Mutating a minibinder against a DUF2750 domain-containing protein

The target, a DUF2750 domain-containing protein from Echinimonadaceae, or possibly one domain of it: MSEYSEQQITEWGQQNEEQRFDLFLGLAVKHKQVWALSDDQGCLIVDSDGEQLLPVWPLEVFAKAASVEEWQGLEPLAISLEDWEQKWLPGMENDVIDVAVFPDLEGSSEVIAAEELAVHLKLQKKKAPIA

The starting binder, 63 residues long: RRGWKALILLFFFYRDDDGDDDGDYYFFARAYDRLELDEEEREAVAAAARARFEEFVAERRRQ

The site centers on a target strand, where C43, I45 and D47 form backbone hydrogen bonds with L9, L7 and K5 of the binder's first strand. Binder F11, F13, Y25 and F27 cover a helical patch comprising target K87, W88 and G91. Binder W4 and R34 reach the target loop around W71, while other side chains meet the target's D39–G42 loop. All effects on binding are predictions from evaluating computed structures, and nothing is measured. Each design is made from the best one so far, called the template.

1. What does Y25W do in a binder loop? Predicted affinity rises, and this design becomes the template. Both tyrosine and tryptophan lie against target K87. The larger indole ring may cover the hydrocarbon portion of that lysine more fully.

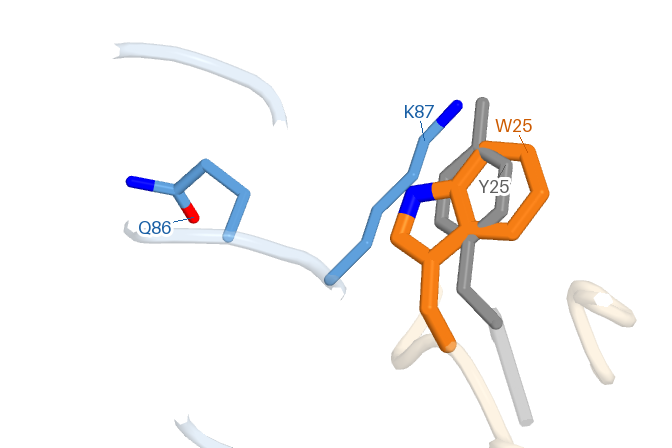
Y25W beside target Q86 and K87, with the old side chain in gray, the new one in orange and target residues in blue. The close-ups each come from a single predicted structure, whose polar contacts are dashed; the text follows the consensus of the predictions, so the two can differ.

2. How does the binder fare with W4M+R34V, both in loops? It ranks far lower, and its position on the target cannot be modelled reliably. In the template, W4 nestles among target residues including V46, L53 and W71, while R34 hydrogen-bonds to the backbone of target E70 and Q72. Methionine lacks the broad ring and a valine side chain cannot make those bonds, so either mutation could be responsible.

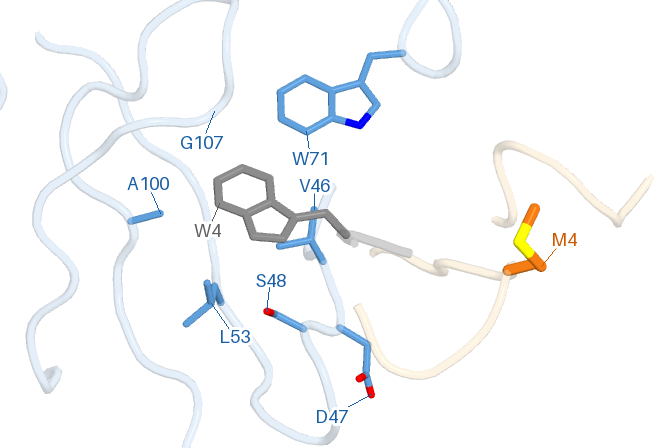
W4M laid onto the earlier design's pose, near target V46, S48, L53 and W71.

3. What follows from A29K+E43G? Predicted binding is much weaker, with no dependable bound arrangement. In the template, second-strand A29 only grazes target D95, and helix residue E43 only grazes target Q41. Lysine might crowd the interface, or glycine might loosen the helix, but these faint contacts do not settle the cause.

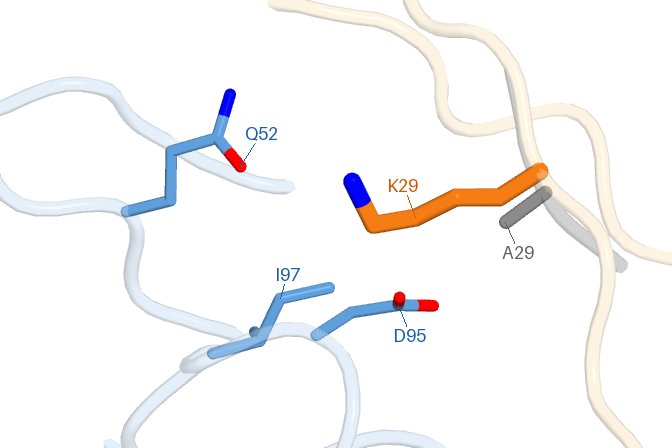
A29K with target Q52, D95 and I97.

4. Where does L7A+L35R place the design? It ranks far below the template. Binder A7 keeps the backbone bond to target I45 but loses leucine's packing there, suggesting that strand pairing benefits from side-chain cover. However, binder loop position 35 also gives up a marginal contact with target E70, and binder Y32 loses its bond to target D39. A new bond from binder R1 to target E70 does not compensate.

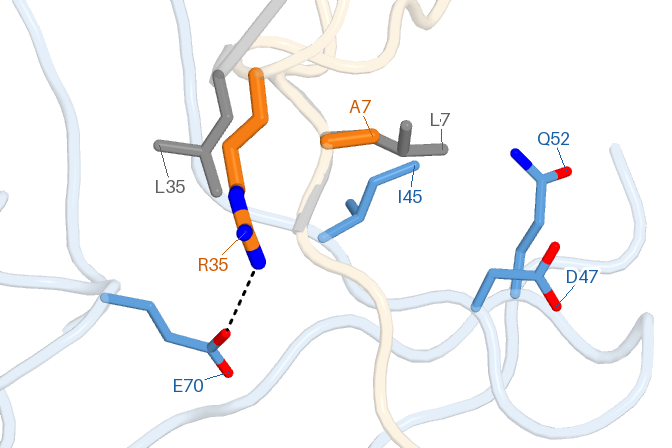
L7A+L35R with target I45, D47, Q52 and E70.

5. What is the effect of A29S in the second strand? The mutation is computed to be unfavorable, although serine turns a light touch on target D95 into a hydrogen bond. Polar groups must shed water to pair, and this bond may not repay that cost.

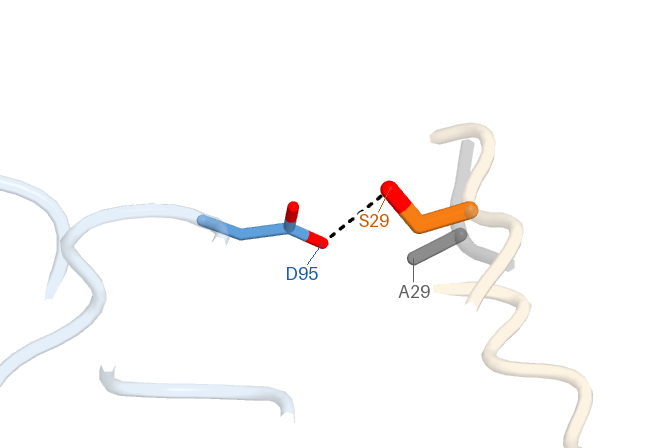
A29S next to target D95.

6. How does the interface respond to F27M, in the same strand? The modelled interface improves, and M27 is carried forward. Methionine rests on target G91 and M92 as phenylalanine does, and its flexible chain may fit the helix surface better. The gain comes even though binder Y32 loses its hydrogen bond to target D39.

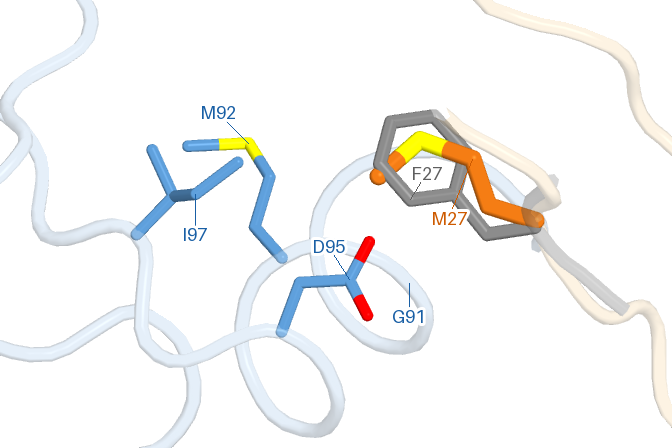
F27M with target G91, M92, D95 and I97.

7. What happens with A29S+A58E? Predicted affinity is essentially unchanged, so the template stays. Binder S29 again bonds to target D95, while helix position 58 has no lasting contact before or after. The bond again brings no net gain, though the difference from design 5 could reflect either A58E or the presence of M27.

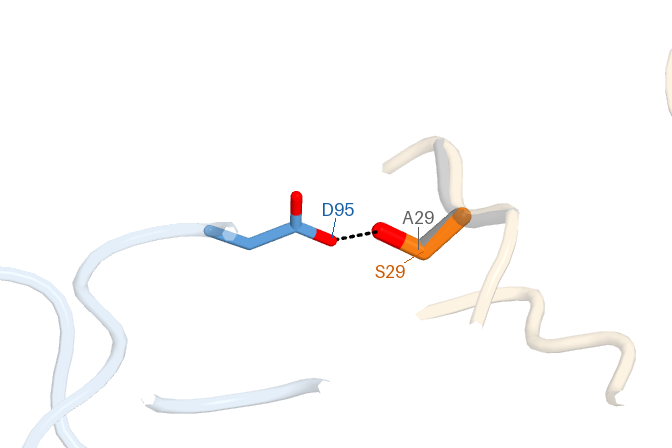
A29S and target D95.

8. How does the helix pair E43A+R52E compare? Predicted binding is stronger, and both mutations join the template. The contacts do not explain why: binder position 43 still just brushes target Q41, and position 52 has no stable partner on the target. Alanine's helix preference or the redistributed charge might contribute.

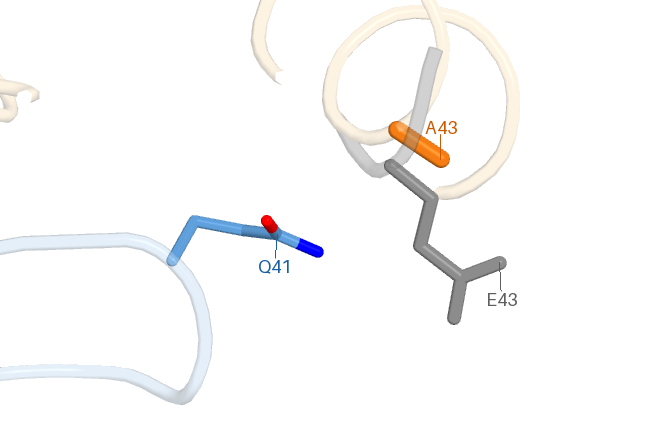
E43A near target Q41.

9. What comes of F13D+W25Y? Predicted affinity falls sharply, and the binder's placement becomes uncertain. The template's F13, in the first strand, lies against target K87 and W88, and its W25 also meets K87. Returning to tyrosine undoes an earlier gain, and putting charged aspartate in place of a nonpolar ring probably adds to the loss.

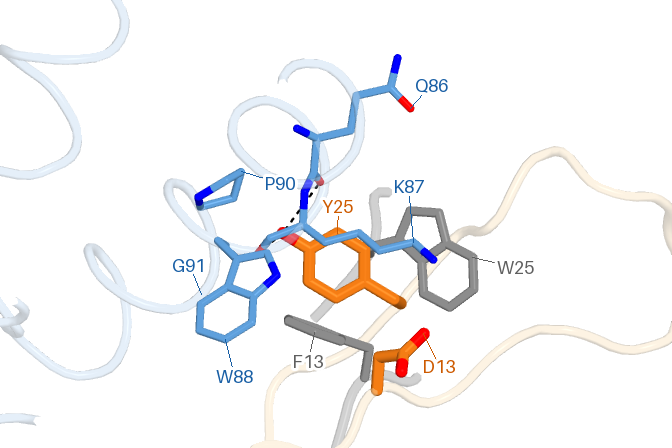
F13D+W25Y with target Q86, K87, W88, P90 and G91.

10. How does F11P+E36A turn out? The design ranks higher and becomes the template. In the first strand, P11 keeps contact with target W88 but leaves G42 and C43, while binder loop position 36 remains without a regular contact. Binder W4 trades some packing for a hydrogen bond to target S48, and binder W25 and Y32 now reach target Q86 and Q41, respectively. Proline often disrupts strands, but here it lies beyond the stretch paired with the target, which may explain why it is tolerated. Neither mutation can be credited alone.

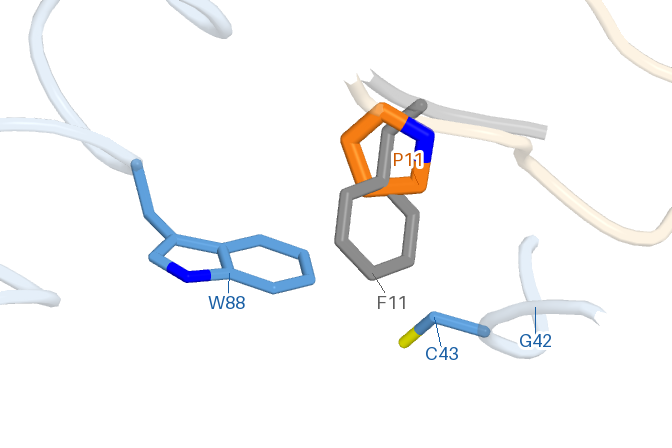
F11P with target G42, C43 and W88.

11. What does I8Y bring to the first strand? Predicted binding is weaker. Tyrosine retains isoleucine's packing against target D39 and G42 and adds hydrogen bonds to D39 and the G42 backbone. Meanwhile, binder Y32 loses its hold on target D39 and Q41, and binder W4 exchanges its bond to target S48 for other packing. The tyrosines may be competing for the same loop.

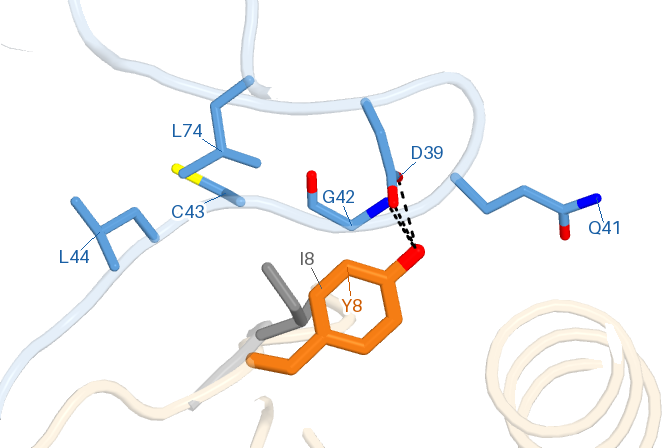
I8Y with target D39, Q41, G42 and C43.

12. What is the result of L9P+L35N? The pair is computed to be highly unfavorable, and no trustworthy complex emerges. The template's L9 pairs with the backbone of target C43 and sits against I45 and I97, whereas its loop residue L35 makes no consistent contact. Proline has no backbone amide hydrogen to donate, so broken strand pairing is the likelier cause.

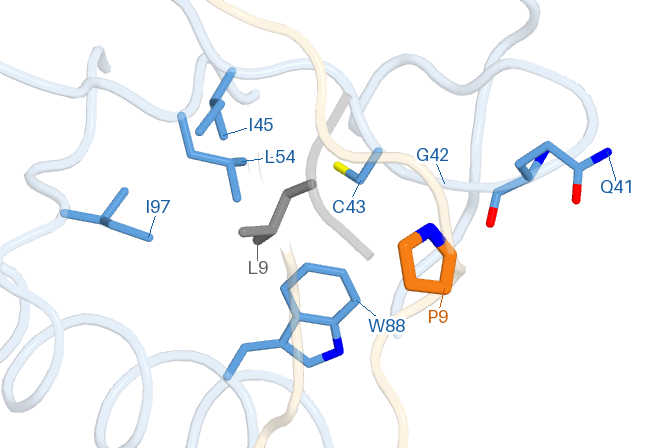
L9P laid onto the earlier design's pose, near target C43, I45 and I97.

13. How does R42N in the helix affect the design? Predicted affinity falls. Arginine skims target D39 and Q41, but the shorter asparagine keeps neither contact. Binder W4 loses its bond to target S48 and binder Y32 its packing on target Q41. These losses may outweigh the relief of a like-charge approach between binder E39 and target D40.

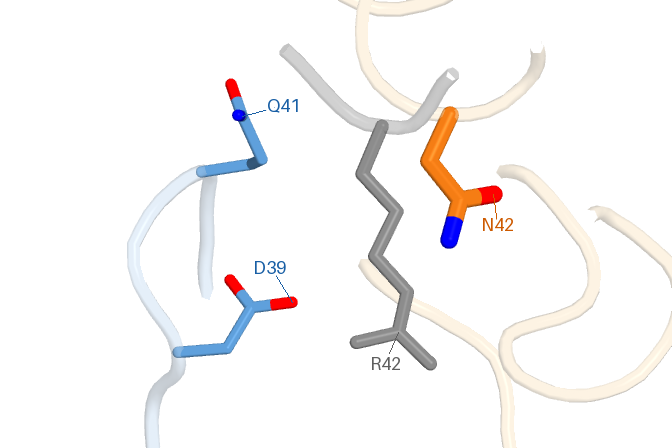
R42N near target D39 and Q41.

14. What does F13L+R34T do? The modelled interface deteriorates greatly. Binder L13 still meets target K87 and W88. Binder T34, however, only brushes target D39, giving up arginine's bonds to the E70 and Q72 backbone and its packing against L74. Lost reach is a plausible cause, though the smaller side chain at 13 may also matter.

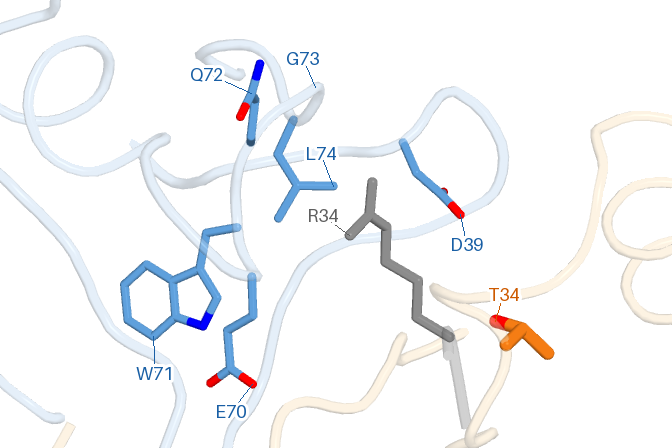
R34T with target D39, E70, Q72 and L74.

15. Where does L9Y+R34V stand? It ranks far lower. Binder Y9 preserves leucine's strand pairing and packing, and adds packing on target C43 and a hydrogen bond to D95. Binder V34 loses arginine's grip on the target loop, and binder Y32 lets go of target D39 and Q41. As in designs 2 and 14, removing R34 is a suspect, but the bulk of Y9 cannot be excluded.

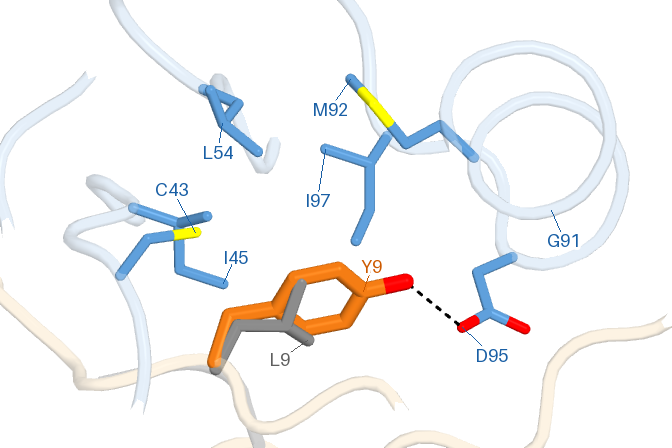
L9Y with target C43, I45, D95 and I97.

16. How does the binder respond to L7N+W25D? Predicted binding is far weaker, leaving no reliable placement to inspect. In the template, L7 covers target I45 and W25 lies along target Q86 and K87. Both replacements are polar and probably sacrifice that packing, whatever attraction aspartate might have for the lysine.

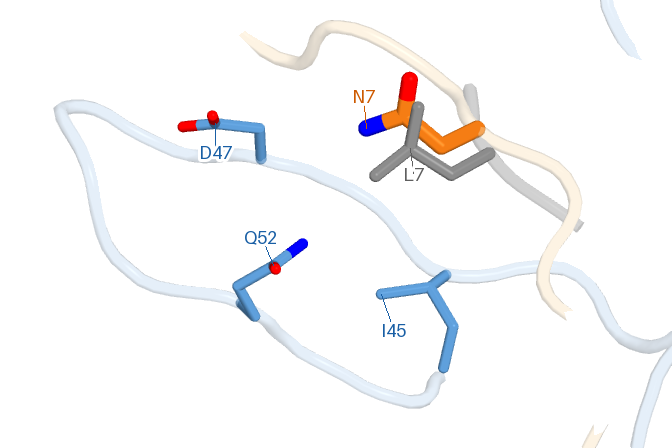
L7N with target I45, D47 and Q52.

17. What follows from P11V+W25G? The combination is computed to be unfavorable. Valine touches target W88 as proline does, but glycine has no side chain to replace tryptophan against target Q86 and K87. Losing the ring is a reasonable explanation, although the contacts that binder W4 and Y32 gain in design 10 also disappear.

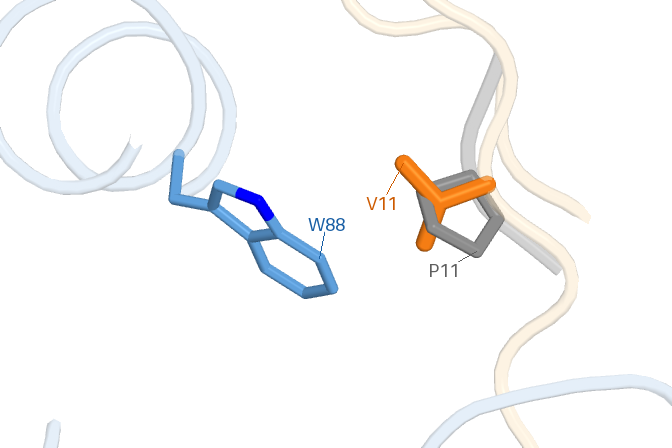
P11V beside target W88.

18. What is the effect of A46P in the helix? Predicted affinity falls steeply. Either residue rests against target Q41, but with proline, binder R34 loses its bond to target E70, binder W4 its bond to target S48, and binder Y32 its packing on Q41. Proline probably distorts the helix, with effects that spread across the interface.

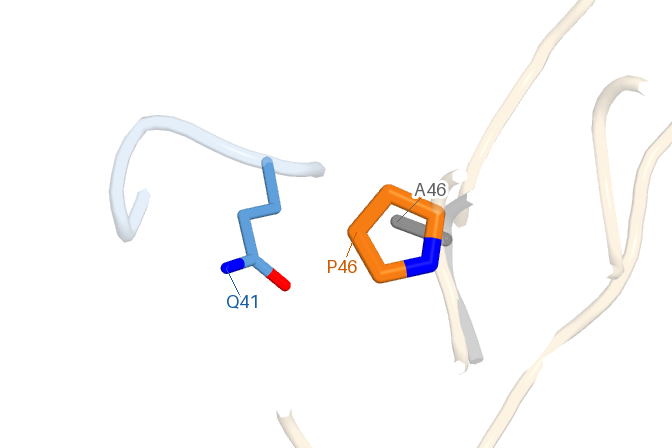
A46P next to target Q41.

The best design overall is design 10, which carries F11P+Y25W+F27M+E36A+E43A+R52E. It ranks far higher than the starting binder, and its interface is predicted with confidence.

Its sequence: RRGWKALILLPFFYRDDDGDDDGDWYMFARAYDRLALDEEERAAVAAAARAEFEEFVAERRRQ

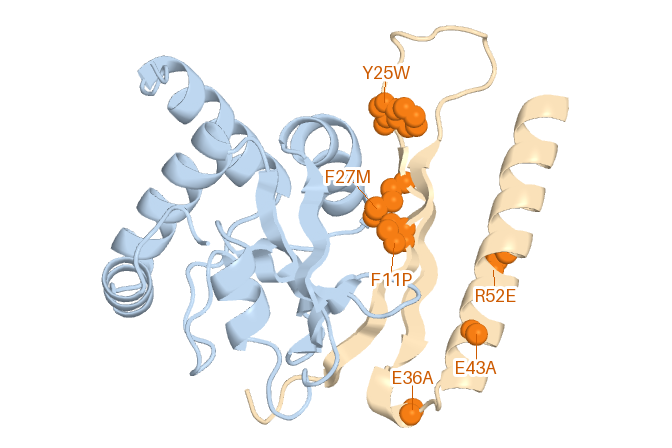
The whole final complex, with the target in pale blue, the binder in pale orange and side chains that differ from the start as orange spheres.

Against this target, the predictions favor a binder strand whose positions 5, 7 and 9 pair with target D47, I45 and C43, with leucines at 7 and 9 covering target I45. On the target's helical patch, they favor tryptophan at binder position 25 and flexible methionine at 27, the only gains traced to single mutations. Nonpolar F13 and compact P11 also appear to suit that patch. Elsewhere, the favored binder keeps a broad aromatic at 4 and a long hydrogen-bond donor, arginine, at 34. The side-chain preferences at 4, 7, 9, 11, 13 and 34 all rest on paired mutations.

Near target D39 and Q41, the predictions favor keeping binder I8, R42 and A46. They disfavor proline at 46 or within the paired stretch of strand, and small or polar replacements for the main nonpolar contacts. Extra hydrogen bonds to target D39 or D95 bring no predicted gain in these designs, so preserving the existing packing and backbone bonds appears to matter more.